Engineer: The target is a DUF7695 domain-containing protein from the Bacteroidota/Chlorobiota group: MKDLIRNAIQTPDGTIIESTHRHDYVTHKDDLTGKTYMVDGGLQYTRSSVHEDQKYLHLYNDEPHEVQAKVLTWGTYGINGDQPLKHVSISEMDTAHIGNVLAMPNISSVHRECMKVELERRSHDNAE

The starting nanobody, numbered sequentially along its chain, is: EVQLVESGGGLVQAGGFLRLSCELRGSVSGISEVAWFRQAPGKEREFVAGMDDGTYYREFVKGRFTISRDNAKSTVYLQMSSLKPEDTAIYFCARVVYDPDRDPGGYKMYWGRGTQVTVSS

The predicted pose of the binder on its target:
């Protein structure tokens, strides 16, 4: 029942590579082994290199909220749709933007829950 | 090419009603829905109501606004009632195109020019 919130590996030279969205193909040629490592697919349709010497750094939605909001991202063309596509963390999103996203369909349960908790956190901060 | 033309805005007294219209011209490939957003001076544009197979409303308009469509006229409506001065804004309709290859997120928006709604106290 846990949902993946981070798709990342660490290669032997200490480098971390991470995939945050569906067509986010990331590679690294490791300085110690000479091998090429990769992650792809964000949080769905995931694939990676399978070298025995890589470490999986996957996180799930059982992490504290602060962690989830920093690692979960949302693809945006800006609040007005006029900027190049960027994937920004939920913690970096404007409150109004999160509210707009929550009102629209096609949002995964893990993103929806994290965004709801983030808005609740922000409303308590503003009330003080 | 997608074009959206809003109409029906104006000045109305608190407690009154208006119907906004959004005519959709052209076509958009991919997965899409139609939505109304609004933007008050000094504020960010905010979602108001949307529809695909169902309807969705922000809490601040639920029970007061109704989104509907007439497919024969390629027109989406926003029926607004019990209007408050806080509803004063430019109202934009948008065609929202979801690209599953950019999930999570990746909604491409096609905006109209907007129509002004002013609610006097």
């Amino acid at each position: 029942m846990k949902d993946l919130i981070r798709n990342a590996i660490q290669t032997p030279d200490g480098t971390i590579i991470e995939s945050t969205h569906r067509h986010d193909y990331v590679t690294h040629k490791d300085d110690l082994t000479g091998k090429t490592y990769m992650v792809d697919g964000g949080l769905q349709y995931t694939r990676s290199s399978v070298h025995e010497d890589q470490k999986y750094l996957h996180l799930y939605n059982d992490e504290p909220h602060e962690v989830q909001a920093k690692v979960l991202t949302w693809g945006t063309y800006g609040i007005n749709g006029d900027q190049p596509l960027k994937h920004v963390s939920i913690s970096e999103m404007d409150t109004a933007h999160i509210g707009n996203v929550l009102a629209m369909p096609n949002i995964s349960s893990v993103h929806r829950e994290c965004m709801k908790v983030e808005l609740e956190r922000r409303s308590h901060d503003n009330a003080e | 090419e997608v074009q959206l033309v809003e109409s029906g805005g104006g000045l109305v007294q608190a407690g009154g009603f208006l119907r906004l219209s959004c005519e959709l011209r052209g076509s958009v490939s991919g997965i899409s829905e139609v939505a109304w957003f609004r933007q008050a001076p000094g504020k960010e544009r905010e979602f108001v109501a949307g529809m695909d197979d169902g309807t969705y409303y922000r809490e601040f308009v639920k029970g007061r606004f109704t989104i509907s469509r007439d497919n024969a006229k390629s027109t989406v409506y926003l029926q607004m009632s019990s209007l408050k001065p806080e509803d004063t804004a430019i109202y934009f309709c948008a065609r929202v195109v979801y690209d599953p290859d950019r999930d999570p997120g990746g909604y491409k928006m096609y905006w109209g020019r907007g129509t002004q709604v002013t609610v006097s106290s």

Analyst: All structures and binding effects here are predicted from modelled interfaces, not measured.

Engineer: The binder's Tyr98, in CDR3, rests against target Asn106. What does Tyr98→Lys do?

Analyst: Predicted affinity decreases sharply. The mutant cannot be placed reliably on the target, so I can only infer that a flexible, charged chain is a poor substitute for the ring.

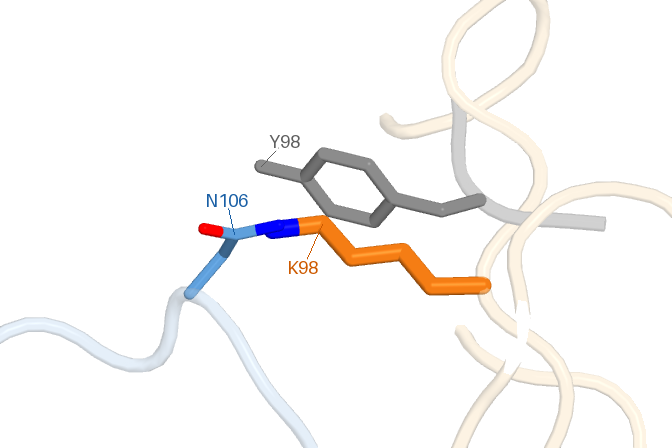
Tyr98→Lys near target Asn106, with the old side chain gray, the new one orange and the target blue. Dashes in these pictures mark polar contacts in a single prediction; the text follows the consensus of the predictions, so the two can differ.

Engineer: Arg58 in CDR2 touches target Gly99 and hydrogen-bonds to Asn100. What about Arg58→Ser?

Analyst: It scores far below the starting design, and its binding position is uncertain. Serine is probably too short to reach those partners.

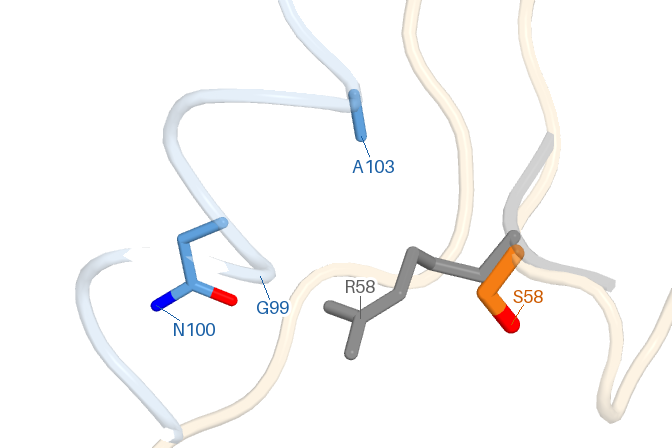
Arg58→Ser, laid onto the earlier pose beside target Gly99, Asn100 and Ala103.

Engineer: Tyr107 in CDR3 lies against target Trp74 and hydrogen-bonds to the backbone of Pro105 and Asn106. How does Tyr107→Phe fare?

Analyst: Predicted affinity increases, making this the running best. Phenylalanine keeps target Trp74 and also meets Val101, Met104 and Ile107. Without its hydroxyl, the ring seems free to settle into this hydrophobic patch.

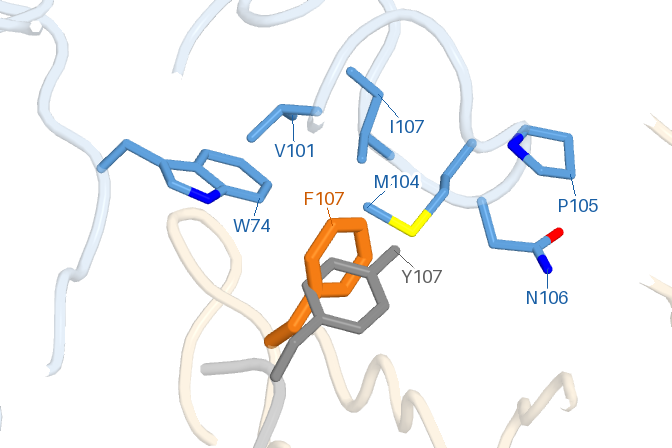
Tyr107→Phe among target Trp74, Val101, Met104, Pro105, Asn106 and Ile107.

Engineer: Ile31 in CDR1 now touches target Asn106. What happens with Ile31→Leu?

Analyst: It scores about level with the running best, so Ile31 stays. Leucine has no lasting target contact, suggesting that this one contributes little.

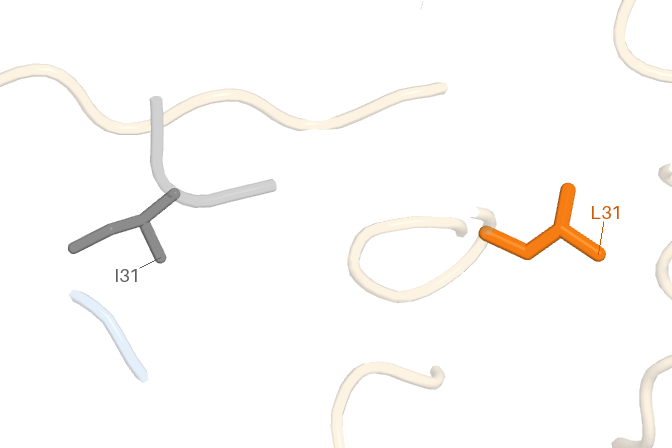
Ile31→Leu, with the old binder laid onto the new pose and no target residue close enough to draw.

Engineer: The backbone of Gly105 in CDR3 hydrogen-bonds to target Gly75 and His87. And Gly105→Tyr?

Analyst: That mutant is much less likely to bind, by the model. Tyrosine reaches target Leu43, Trp74 and His111 and keeps the Gly75 bond, but the His87 bond and contacts elsewhere disappear. Accommodating the ring may strain the loop.

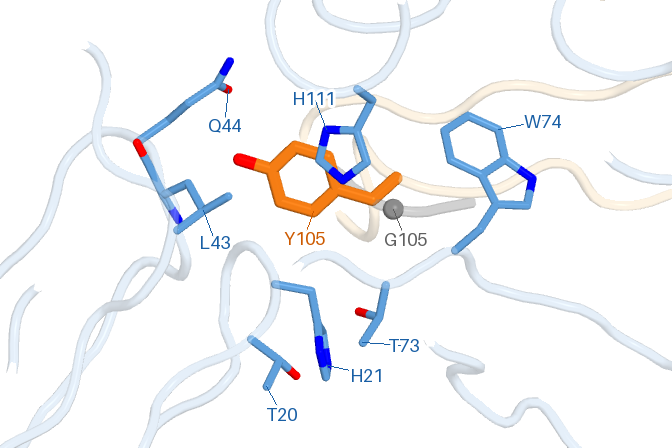
Gly105→Tyr with target residues including Leu43, Trp74 and His111.

Engineer: Binder Tyr98 now lies against target Asn106 and Ile107 and hydrogen-bonds to the Ser108 backbone. What does Tyr98→Leu give?

Analyst: A large decrease in predicted affinity. Leucine only grazes target Asn106, and presumably lacks both the reach and the hydroxyl to replace tyrosine.

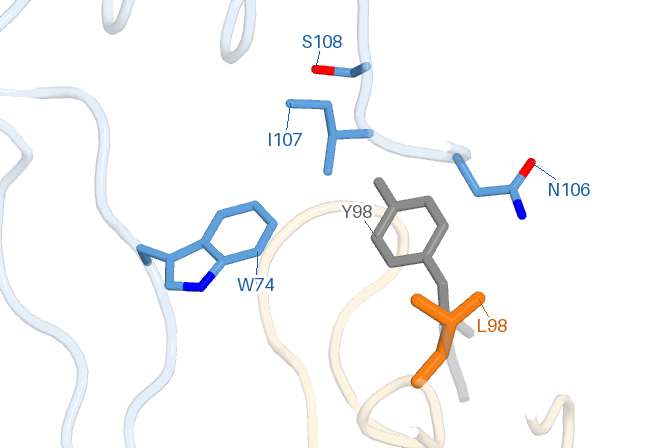
Tyr98→Leu beside target Trp74, Asn106, Ile107 and Ser108.

Engineer: Back at binder Gly105, with its bonds to target Gly75 and His87, what about Gly105→Arg?

Analyst: It scores far below the running best. The binder shifts, arginine finds no stable partner, and binder Phe107 loses target Val101. A long side chain may not fit the loop's earlier position.

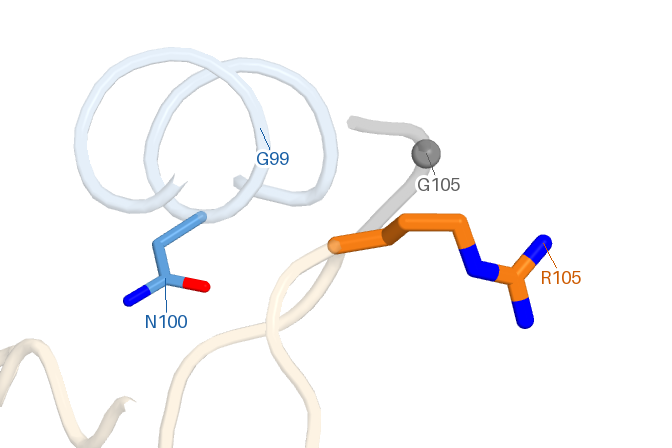
Gly105→Arg near target Gly99 and Asn100, with the old binder laid onto the new pose.

Engineer: Arg102 in CDR3 just brushes target His21. What does reversing its charge with Arg102→Glu do?

Analyst: Predicted affinity decreases. Glutamate touches target Leu85 and hydrogen-bonds to His87, but other binder residues lose contacts with target Asn80, Met104 and Asn106. Those losses may outweigh the local gain.

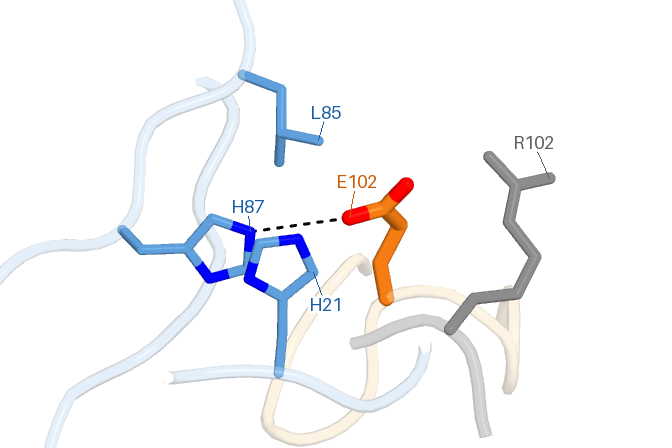
Arg102→Glu with target His21, Leu85 and His87.

Engineer: Val96 in CDR3 sits against target Met104. How does Val96→Ile compare?

Analyst: It scores below the running best. Isoleucine still touches target Met104, while binder Glu33 no longer does. The extra carbon may crowd a snug spot.

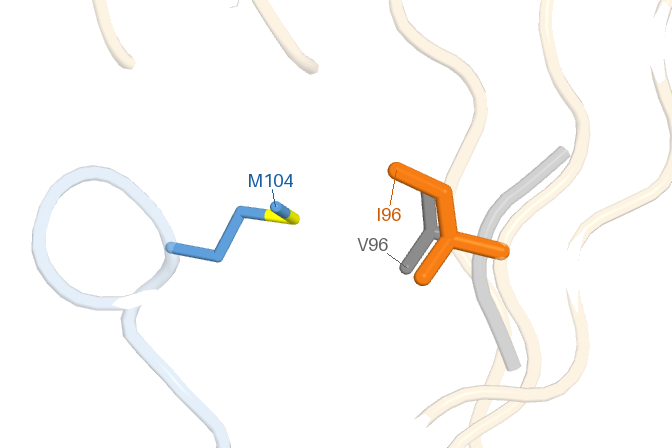
Val96→Ile beside target Met104.

Engineer: Pro104 in CDR3 leans on target His21. What comes of Pro104→Gln?

Analyst: By the model, the mutant is less likely to bind. Glutamine hydrogen-bonds to the backbone of target Thr20 and Thr73 and touches Leu43, yet contacts elsewhere go. Proline's rigidity may matter more than the new bonds.

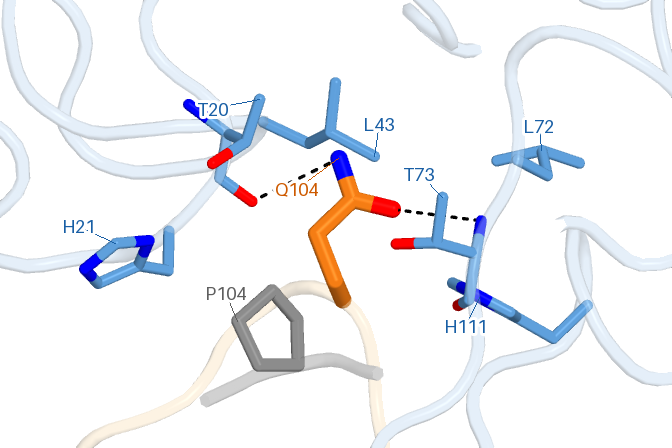
Pro104→Gln with target residues including Thr20, His21, Leu43 and Thr73.

Engineer: Gly105→Glu puts an acid where the binder's backbone bonds to target Gly75 and His87. What is the result?

Analyst: Predicted affinity decreases steeply, and no dependable binding position emerges. Aromatic, basic and acidic replacements all fare poorly, which suggests a need for glycine's small size or backbone freedom.

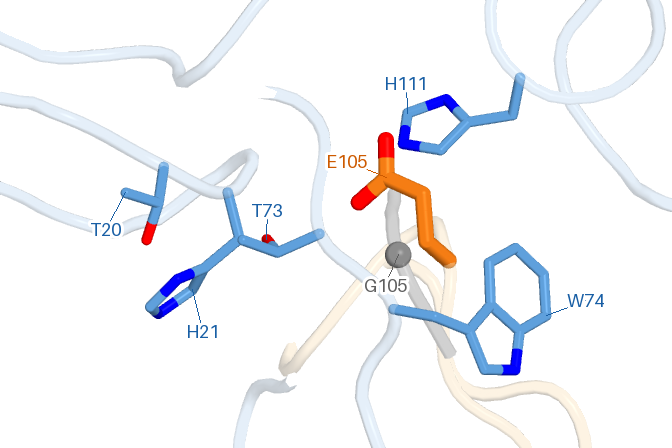
Gly105→Glu with target Thr20, His21, Thr73, Trp74 and His111.

Engineer: Met109 in CDR3 has no consistent contact with the target. What about Met109→Asp?

Analyst: It scores above the running best and is carried forward alongside Phe107. The binder repositions, and aspartate hydrogen-bonds to target Trp74, Thr76 and His97 while its backbone pairs with Gly75. A short carboxylate plausibly suits this cluster of hydrogen-bond donors, though the changed pose may also contribute.

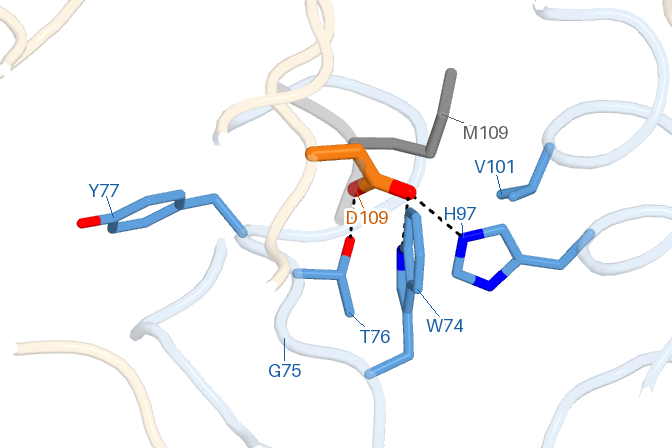
Met109→Asp near target Trp74, Gly75, Thr76 and His97, with the old binder laid onto the new pose.

Engineer: In this pose, binder Tyr98 only skims target Gln44. What does Tyr98→Leu do here?

Analyst: Predicted affinity again decreases greatly. Leucine makes no persistent contact, and binder Pro100 loses its hold on target Arg22 and Gln44. Tyrosine's own faint contact doesn't explain so large an effect; perhaps the ring supports the loop's shape.

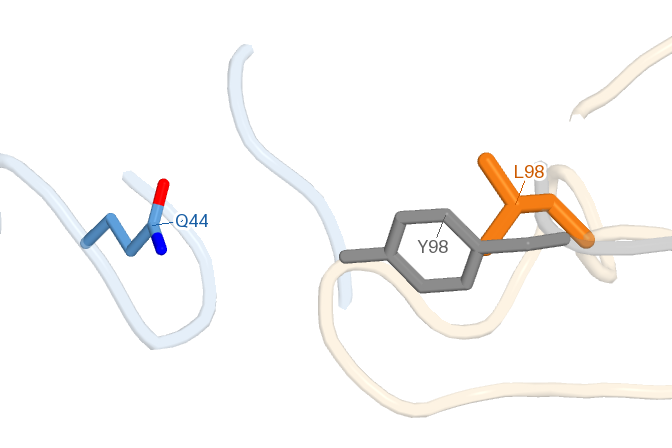
Tyr98→Leu beside target Gln44.

Engineer: Lys108 in CDR3 rests on target Gly75. How does Lys108→Phe fare?

Analyst: It scores far below the running best. The ring keeps target Gly75 and adds Leu85 and His87, but binder Pro100 loses target Gln44, and binder Gly105 loses a backbone bond to target Thr20. The bulk may displace the loop, or the lost charge may matter.

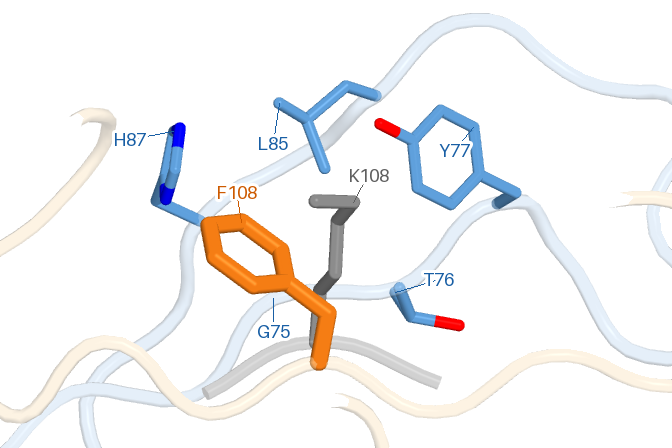
Lys108→Phe with target Gly75, Thr76, Tyr77, Leu85 and His87.

Engineer: Binder Pro104 now sits against target His21 and His87. And Pro104→Leu?

Analyst: The model makes it far less likely to bind. Leucine meets target Ile5 and Leu43 instead of the histidines, probably because the loop rearranges without proline's constraint.

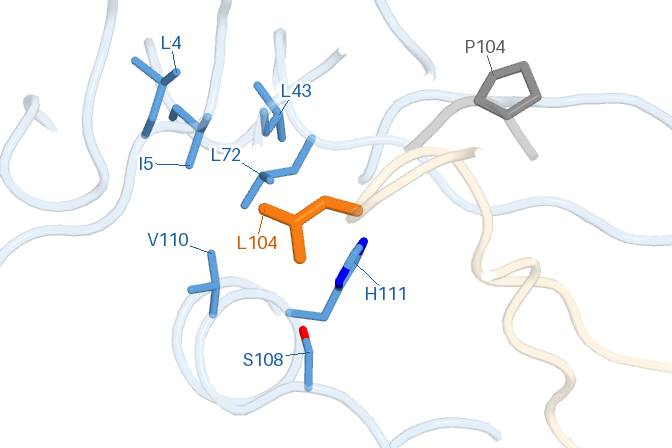
Pro104→Leu with target residues including Ile5 and Leu43, the old binder laid onto the new pose.

Engineer: What about Pro104→His, at that same site against target His21 and His87?

Analyst: Predicted affinity decreases. The new histidine keeps target His87 but loses His21. Amide, aliphatic and aromatic replacements all fall short, consistent with proline setting the loop's shape.

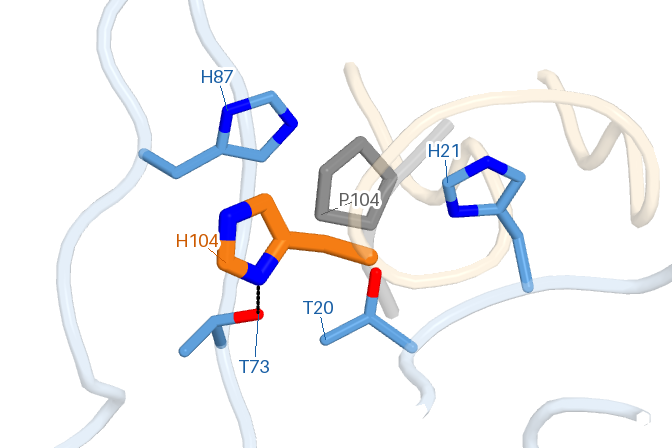
Pro104→His with target Thr20, His21, Thr73 and His87.

Engineer: Glu33 in CDR1 touches target Met104, Pro105 and Asn106, and hydrogen-bonds to the Asn106 backbone. What does Glu33→Thr do?

Analyst: Predicted affinity increases, and the edit is kept. Threonine retains target Met104 and Pro105 but gives up Asn106. Elsewhere, binder Phe37 gains target Ala103, and binder Trp111 forms a backbone bond with target Gly81. A smaller, uncharged residue may let the binder sit closer to this largely nonpolar surface.

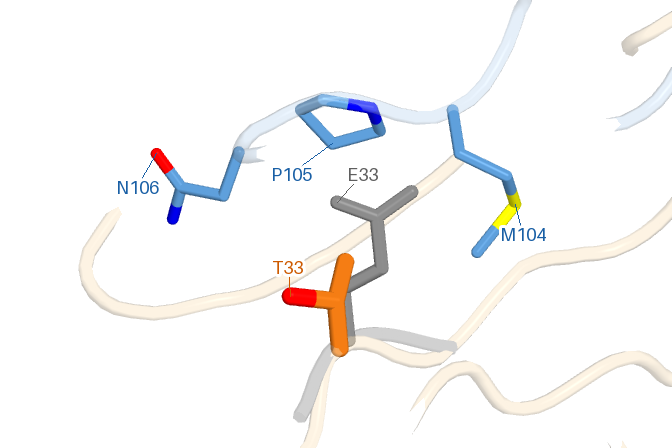
Glu33→Thr beside target Met104, Pro105 and Asn106.

Engineer: Which design is the best overall?

Analyst: Glu33→Thr + Tyr107→Phe + Met109→Asp, which scores far above the start and has a confidently predicted interface. Its sequence is: EVQLVESGGGLVQAGGFLRLSCELRGSVSGISTVAWFRQAPGKEREFVAGMDDGTYYREFVKGRFTISRDNAKSTVYLQMSSLKPEDTAIYFCARVVYDPDRDPGGFKDYWGRGTQVTVSS

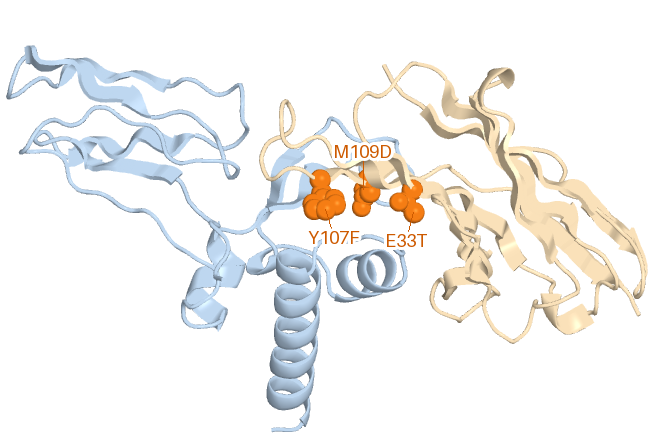
The final complex, with the target pale blue, the binder pale orange and the side chains of Glu33→Thr + Tyr107→Phe + Met109→Asp as orange spheres.

Engineer: What does this target want from a binder?

Analyst: The predictions favor a CDR3 that engages the region around target Trp74 with both nonpolar and polar groups. At binder position 107, they favor a ring without a hydroxyl, which ends up against target Trp74, Ile107, Ser108 and His111. At 109, they favor a short hydrogen-bond acceptor facing target Trp74, Thr76 and His97. The backbones of both binder residues pair with target Gly75.

Around target Met104, the preference is for compact, uncharged binder residues, namely Thr33 and Val96. The modelled interface also draws on framework Phe37, Arg45 and Trp111, and on a salt bridge from binder Asp101 to target Arg22, though no mutant tests these.

The predictions also favor keeping the binder's Tyr98, Pro104 and Gly105, which probably shape the loop, and they prefer Arg58, Arg102 and Lys108 to the one alternative tried at each. They argue against trading the loop's proline or glycine for larger side chains, because even replacements that add local contacts lower predicted affinity.